The starting design was a 121-residue nanobody modelled against an MmcQ-like protein from Geodermatophilaceae, with all three CDRs resting on a largely helical surface.

Target sequence: MDAAQAAALALALPGVTEADHHGRRSFRVGAGKVLATVPEDGVLNVMVGEDLARAVSAQPGIELLWWGQRLSGVRVQLAVVEPGQLEELLLDAWSHKAPAALRRQRGD

Starting nanobody: QVQLQESGGGLVQPGGSLRLSCAASGFTFTSYSMSWVRQAPGEGREWVSQIGAILRIPYYADSVEGRFTIARDNVKNTLYLLMDSLKSDDTAVYYCARRHLSAPNWALAYWGQGTQVTVSS

Folding the sequences together gives this model.
């Protein structure tokens, strides 16, 4: 899949907006919490929970994403990832970042 | 416990139609893409269709595209497969399935007991 398709998935989640930060696309929810960023063409950083990040890190096209010593999510190669898998990663990131009110609206 | 229970199979004539259902429980249904897989007698499993969790975009195997329709009801936690223009080659046990996120190559690791579809003249 490509960056436009990935952005469409992120933007379809409740309360998600896109913001430009230093020439990089970012996707944010609530009070500006980042759930995903585009660090370069063909790549999406997804801020999934630590347990999920470790569980999927051996999959083709997935790498652990570190912020210093803290595991912050996964780095995803969009050409390799299956669309359904990316949706599940984005939903996990959203569930960790979204305010409780938005999570209730989705029924989760 | 993830639970998936298929129903709606049966015996139909070529050209006929069936609707399969899959009741899901034990997990947050709206968080997962859902799939249909079939297994004909003496064959391996064949992926049939998938529907996305966010935008509900459907995907189909070439062998069924244009004849089958996947749908999901996120209120009832139910996955559907509407099958039209059935052929003898569609005879199989049909399973609904969900991905296990840690499984190698993101393999479908949860599936139900299946429902038999038989297409014969």
């Amino acid at each position: 899949m490509d960056a436009a398709q990935a952005a469409a998935l992120a933007l379809a989640l409740p309360g998600v907006t896109e913001a430009d930060h230093h020439g990089r696309r970012s996707f944010r929810v609530g009070a500006g919490k980042v759930l995903a960023t585009v660090p370069e063409d063909g790549v999406l950083n997804v801020m999934v929970g630590e347990d999920l990040a470790r569980a999927v890190s051996a999959q083709p096209g997935i790498e652990l994403l570190w912020w210093g010593q803290r595991l912050s999510g996964v780095r995803v190669q969009l050409a390799v990832v299956e669309p359904g898998q990316l949706e599940e990663l984005l939903l996990d990131a959203w569930s960790h970042k979204a305010p409780a009110a938005l999570r209730r609206q989705r029924g989760d | 416990q993830v639970q998936l229970q298929e129903s709606g199979g049966g015996l139909v004539q070529p050209g006929g139609s069936l609707r399969l259902s899959c009741a899901a429980s034990g997990f947050t249904f709206t968080s997962y893409s859902m799939s249909w897989v079939r297994q004909a007698p003496g064959e391996g499993r064949e992926w049939v269709s998938q529907i996305g969790a966010i935008l509900r975009i459907p995907y189909y195997a070439d062998s069924v595209e244009g004849r089958f329709t996947i749908a999901r009801d996120n209120v009832k936690n139910t996955l559907y497969l509407l099958m039209d223009s059935l052929k003898s080659d569609d005879t199989a046990v049909y399973y609904c399935a969900r991905r296990h996120l840690s499984a190698p190559n993101w393999a479908l690791a949860y599936w139900g007991q299946g429902t038999q579809v038989t297409v014969s003249s």

Residues are numbered sequentially along each chain, not by an antibody scheme. All structures and binding outcomes here were computed, and none was measured.

In CDR2, I54 and L55 lay against a hydrophobic patch formed by the target's A8, L9, A12, L13 and L91, while the backbone of A53 and I54 hydrogen-bonded to target E87. CDR1 met target G84 and E88 and, through T30, the target's C-terminal R106 and D108. In CDR3, R99 formed salt bridges with target E82 and E88, L101 touched target L52, and W106 lay against target Q59 and Q85. This design was the current lead at the outset, and each mutant was made from the current lead and compared with it.

The binder was changed by Y59I in CDR2, and what followed was a large impairment of predicted binding. The tyrosine had rested against target P83. The mutant could not be placed reliably on the target, so there were no new contacts to explain the loss.

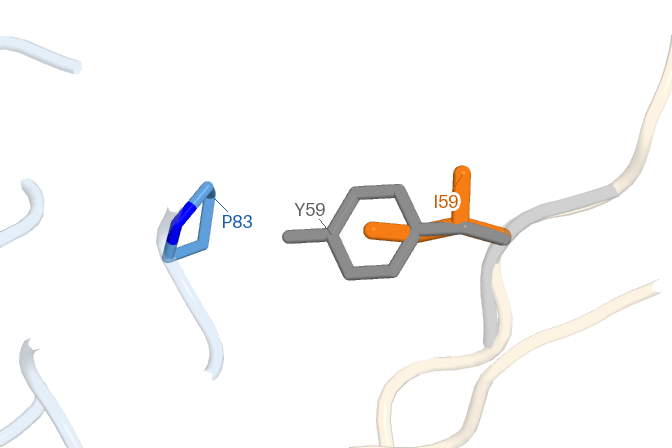
Y59I near target P83, with the mutant laid onto the earlier pose, the old side chain in gray, the new one in orange and the target in blue. Only one of the repeated predictions is pictured each time, with dashes for its possible hydrogen bonds; the text counts only contacts that most of the models share.

When S102R was introduced in CDR3, the prediction was tighter binding. The serine had made no consistent contact, whereas the arginine lay against L52 and A55 on a target helix. Binder L101 gained contact with target L89 and a backbone hydrogen bond to target Q59, and binder W106 reached target G84. A better-seated CDR3 may have outweighed the loss of the binder's R99 salt bridges and of its T30 bond to target D108. This mutant became the current lead.

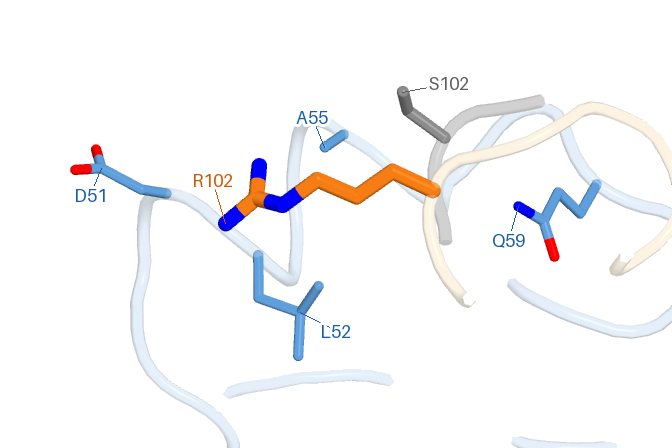
S102R with target D51, L52, A55 and Q59.

In a word, the prediction for S31R in CDR1 was better. The serine had only grazed target E88, L91 and R106. The arginine formed a salt bridge with target D92 and lay against D108, suggesting that a long cationic side chain suited this acidic area. Binder T28 also gained contact with target D108, and the backbone of binder A53 bonded to target R106. S31R was carried forward with S102R.

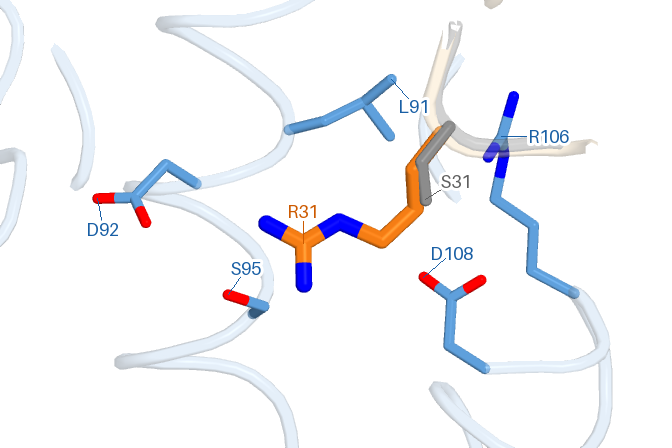
S31R with target L91, D92, S95, R106 and D108.

The same position was changed by R31W, and modelled binding was severely impaired. The tryptophan lay against target W94, S95 and R106, but the salt bridge to target D92 disappeared, as did the contacts of this residue and binder T28 with target D108. Aromatic surface apparently could not replace the charge pairing.

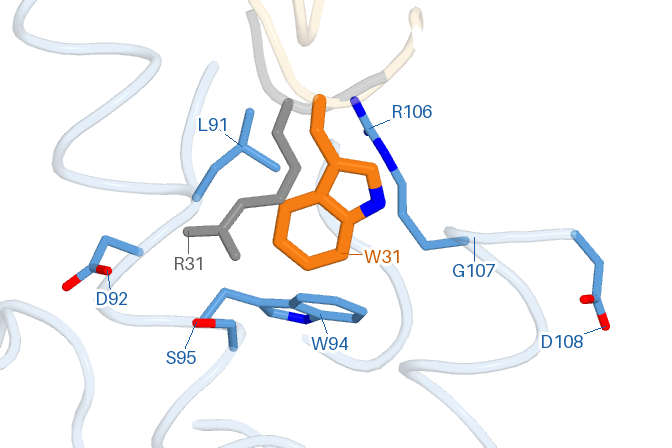
R31W with target D92, W94, S95, R106 and D108.

With A53Y introduced in CDR2, the model showed far looser binding. The alanine had held target E87 and R106 through backbone hydrogen bonds, which require a close approach. No trustworthy arrangement emerged for the mutant, so crowding by the large ring is only a plausible explanation.

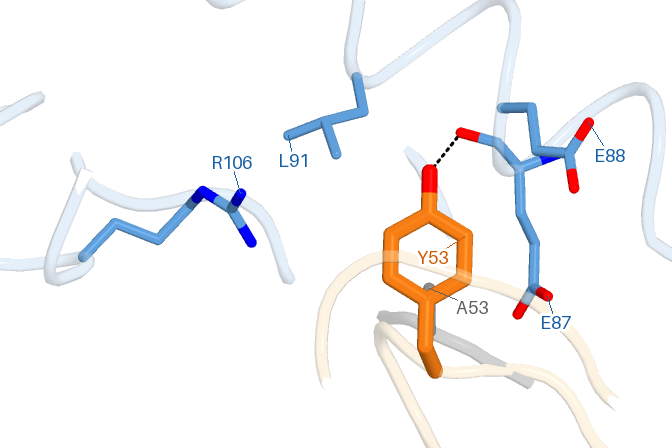
A53Y with target E87, E88, L91 and R106.

Summed up briefly, L55V in CDR2 was predicted to be far worse. The leucine had spanned target A8, L9 and A12. Of these, the valine reached only L9, although its backbone still bonded to target E87, and neighbouring binder I54 lost its own contact with L9. The shorter, branched side chain probably covered too little of the hydrophobic patch.

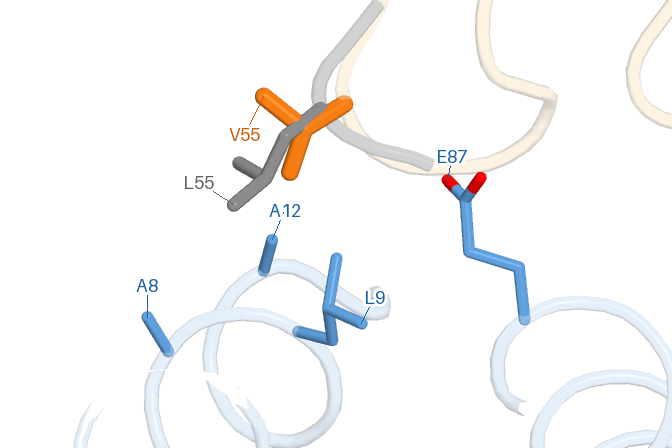
L55V with target A8, L9, A12 and E87.

CDR1 was changed by Y32H, with no net effect on predicted binding. Both rings merely brushed target E88, so little seemed to depend on which one was present. The current lead kept its tyrosine.

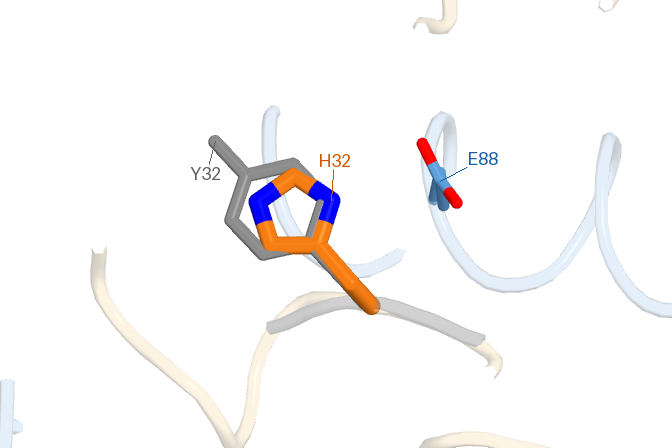
Y32H beside target E88.

Introducing I54Y in CDR2 gave much looser computed binding. The isoleucine had nestled among target L9, A12, L13, E87 and L91, with its backbone bonded to E87. The model found no dependable placement for the mutant. A long, rigid ring may not have fitted a space that suited a compact aliphatic group.

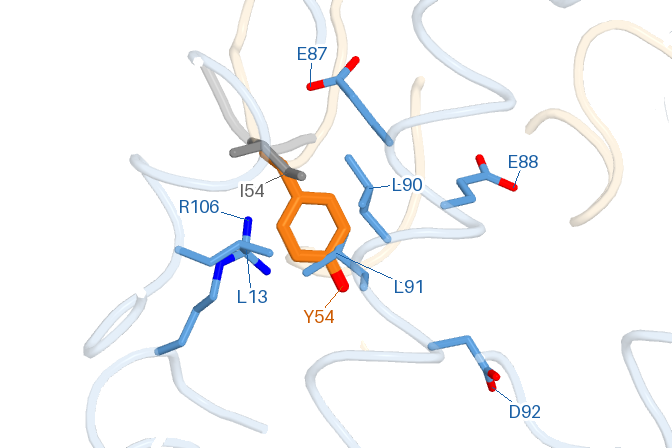
I54Y laid onto the earlier pose, with target residues including L13, E87, L91 and R106.

For R31K in CDR1, the predicted verdict was far worse. The lysine kept the positive charge and the contact with target D108, but made no salt bridge to target D92. Binder L55 also lost its backbone bond to target E87, while binder R99 regained a bridge to target E82. Charge alone seemed insufficient. Arginine's broad guanidinium group probably offered a reach and bonding geometry that serine, tryptophan and lysine lacked.

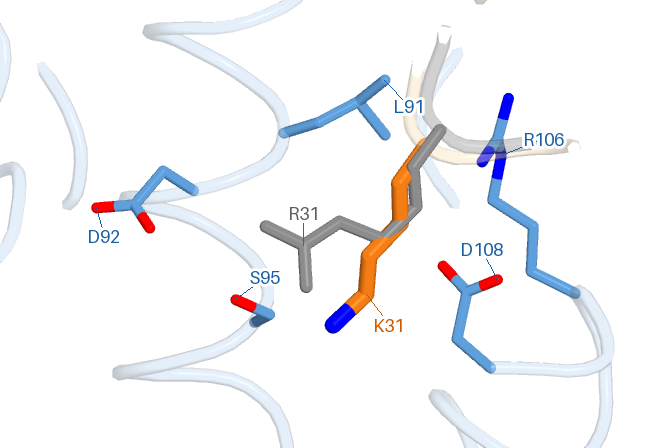
R31K with target L91, D92, S95, R106 and D108.

CDR3 was changed by L101R, and a large predicted impairment followed. The leucine had sat against target L52, E88 and L89, with a backbone hydrogen bond to Q59. The arginine gave all of this up for a salt bridge to target D92, and binder R102 lost touch with target L52. New polar contacts, here and elsewhere, apparently did not repay the loss of a hydrophobic anchor between helices.

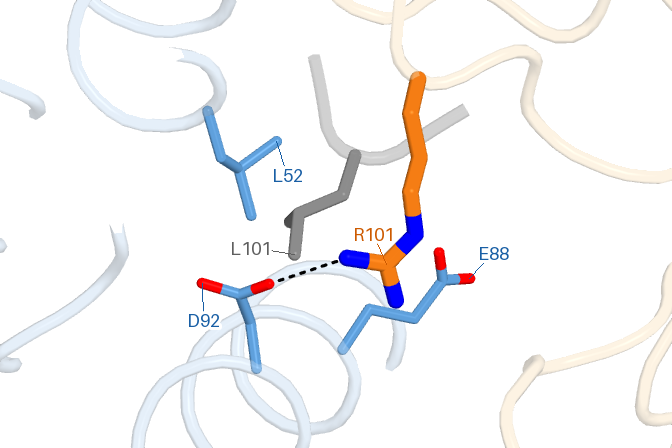
L101R with target L52, E88 and D92, the old binder laid onto the new pose.

When A53I was introduced in CDR2, the model gave far looser binding. The isoleucine added side-chain contact with target E87, E88 and L91, but its backbone no longer bonded to target R106. Binder I54 lost target L91, and binder L55 lost its backbone bond to target E87. The extra bulk seemed to gain contacts at its neighbours' expense.

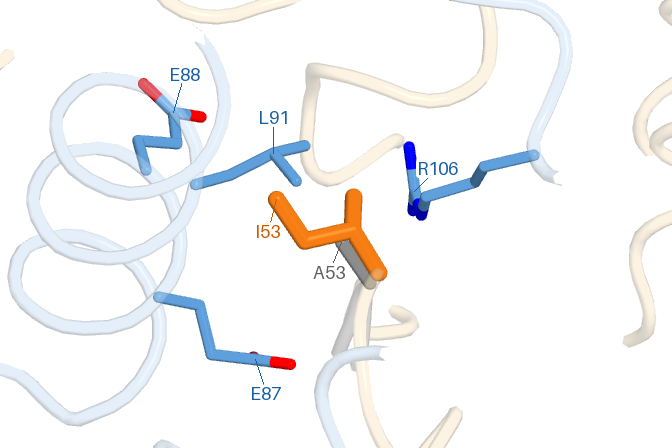
A53I with target E87, E88, L91 and R106.

In short, G52E in CDR2 was computed to be much worse. The glycine had scarcely met target E87, whereas the glutamate pressed against it and brought like charges together. Binder S33 gained a hydrogen bond to E87, but the backbone bonds from binder S33 to target E88 and binder L55 to target E87 were lost. Repulsion and crowding were both likely causes.

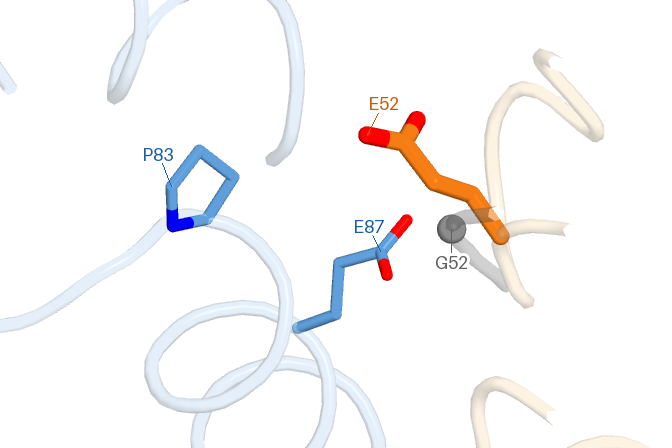
G52E with target P83 and E87.

The binder was changed by R102V in CDR3, and the predicted result was impairment. The valine still touched target A55 but fell short of L52. Binder L101 lost target L89 and binder S33 lost its backbone bond to target E88, although binder R31 gained polar contacts. The cost may have come from these wider shifts as much as from the shorter side chain.

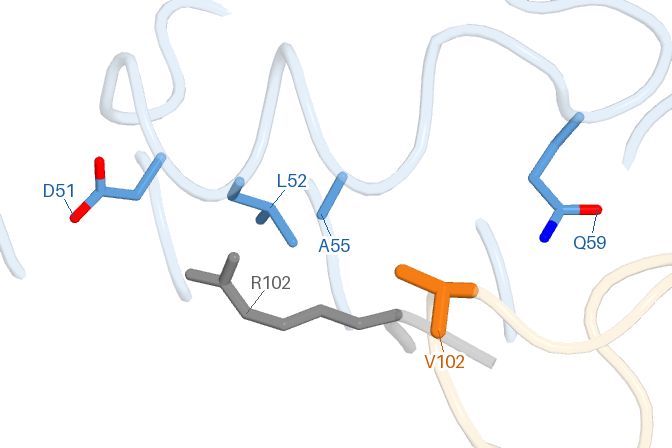
R102V with target D51, L52, A55 and Q59.

With A53V in CDR2, looser binding was predicted. The valine preserved the backbone bonds to target E87 and R106 and added contact with E87 and L91, yet binder L55 again lost its backbone bond to E87. The penalty was smaller than for isoleucine or tyrosine, consistent with a position that had little room beyond a methyl group.

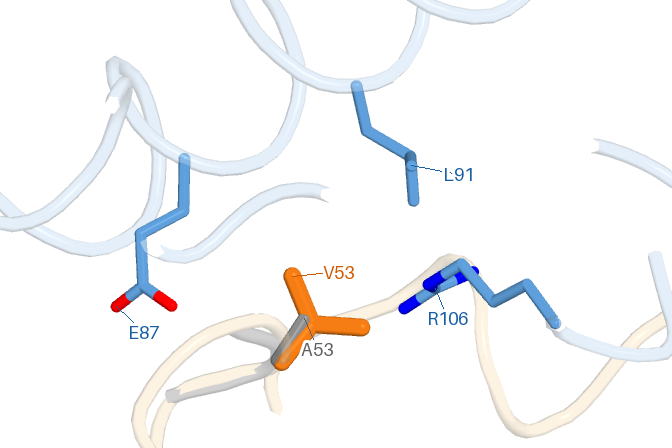
A53V with target E87, L91 and R106.

The one-word prediction for H100D in CDR3 was better. Neither histidine nor aspartate made a lasting contact with the target. The differences appeared in CDR1, where T30 gained a hydrogen bond to the backbone of target R106 and R31 switched its salt bridge from target D92 to D108. The effect was presumably indirect, and the contacts did not reveal how it arose. H100D joined S31R and S102R in the current lead.

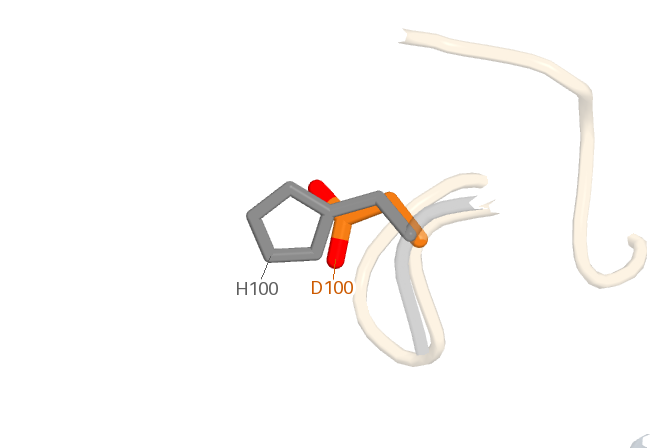
H100D, with no target residue near enough to be drawn.

CDR3 was changed by R102T, and predicted binding stayed about the same. Like valine, the threonine kept target A55 and lost L52, so the L52 contact alone could not account for the outcomes at this position. Threonine's polarity may have mattered, but this mutant also carried H100D, which the valine mutant had not. The current lead retained R102.

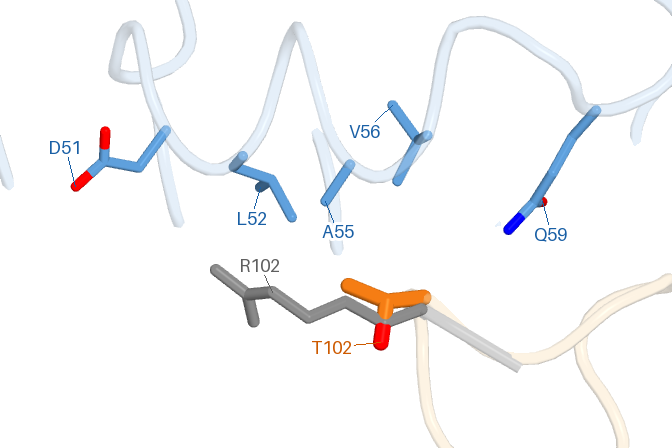
R102T with target D51, L52, A55, V56 and Q59.

Introducing N105H in CDR3 gave far looser modelled binding. The asparagine had only skimmed target Q59 and P60, and the histidine just brushed Q59. Elsewhere, binder R31 regained its bridge to target D92 and binder Y59 met target P83. These contacts did not explain the drop.

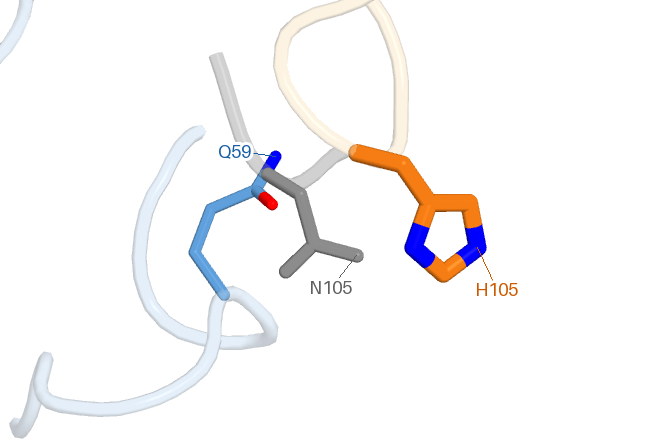
N105H near target Q59, the old binder laid onto the new pose.

Put in a word, the expectation for I54E in CDR2 was worse. The glutamate kept contact with target A12, L13 and E87 and formed a salt bridge with R106, but lost the isoleucine's contacts with target L9 and L91. Hydrogen bonds from the binder's T30 side chain and A53 backbone to target R106 also went. A charged group seemed a poor trade for hydrophobic packing here.

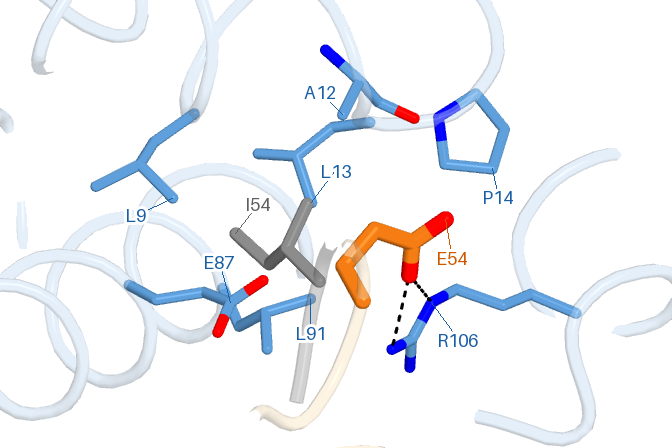
I54E with target residues including L9, A12, L13, E87, L91 and R106.

CDR1 was changed by T30E, and what followed in the model was impaired binding. Both residues bonded to target R106 through their own backbone, but only the threonine's side chain also bonded to the R106 backbone. Glutamate lacks that short hydroxyl group, and its charge may have been unwelcome near target D108. The threonine was kept.

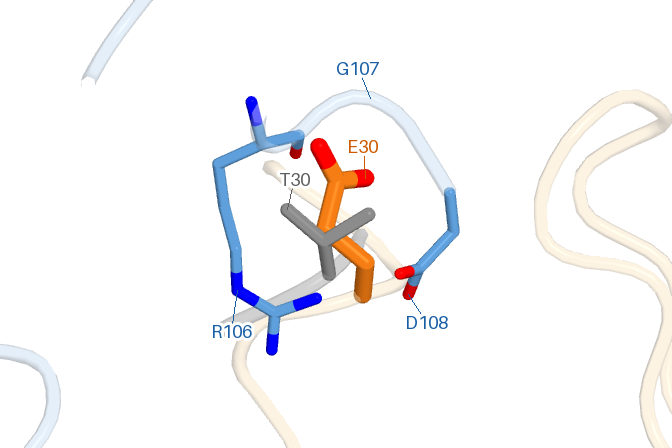
T30E with target R106, G107 and D108.

The best design overall carried S31R, H100D and S102R. It was predicted to bind far better than the starting design, and its interface was modelled with confidence.

Final nanobody: QVQLQESGGGLVQPGGSLRLSCAASGFTFTRYSMSWVRQAPGEGREWVSQIGAILRIPYYADSVEGRFTIARDNVKNTLYLLMDSLKSDDTAVYYCARRDLRAPNWALAYWGQGTQVTVSS

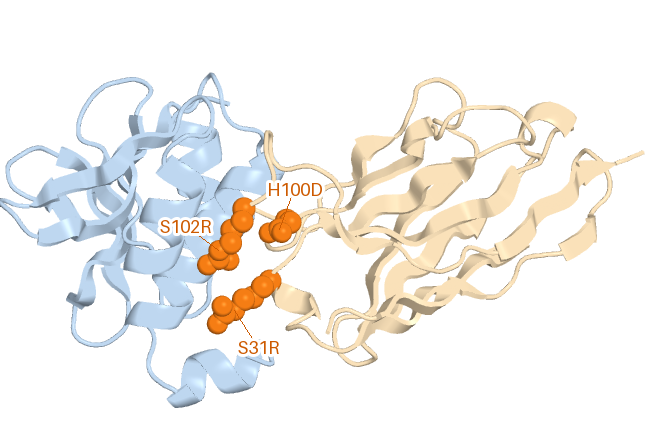
The whole final complex, with the target in pale blue, the binder in pale orange and the side chains that differ from the start as orange spheres.

Against this target, the predictions favored a close-fitting CDR2, with I54 and L55 covering the hydrophobic patch around target L9, A12 and L91 and the loop's backbone bonding to target E87. That fit went with small residues at binder positions 52 and 53. In CDR1, they favored threonine at 30 to hold target R106 and arginine at 31 to pair with target D92 or D108, while position 32 accepted tyrosine or histidine. In CDR3, they favored leucine at 101 against target L52 and L89, and arginine or threonine at 102 beside target A55. Aspartate at 100 and asparagine at 105, along with CDR2's tyrosine at 59, were preferred for reasons the contacts left unclear. Binder T28, S33, A103 and W106 also contacted the target in the final model but were never varied.

The changes the predictions advised against were extra bulk at 53, an acid at 30, 52 or 54, tyrosine at 54, valine at 55 or 102, lysine or tryptophan at 31, and any exchange of the hydrophobic packing at 54 or 101 for a salt bridge.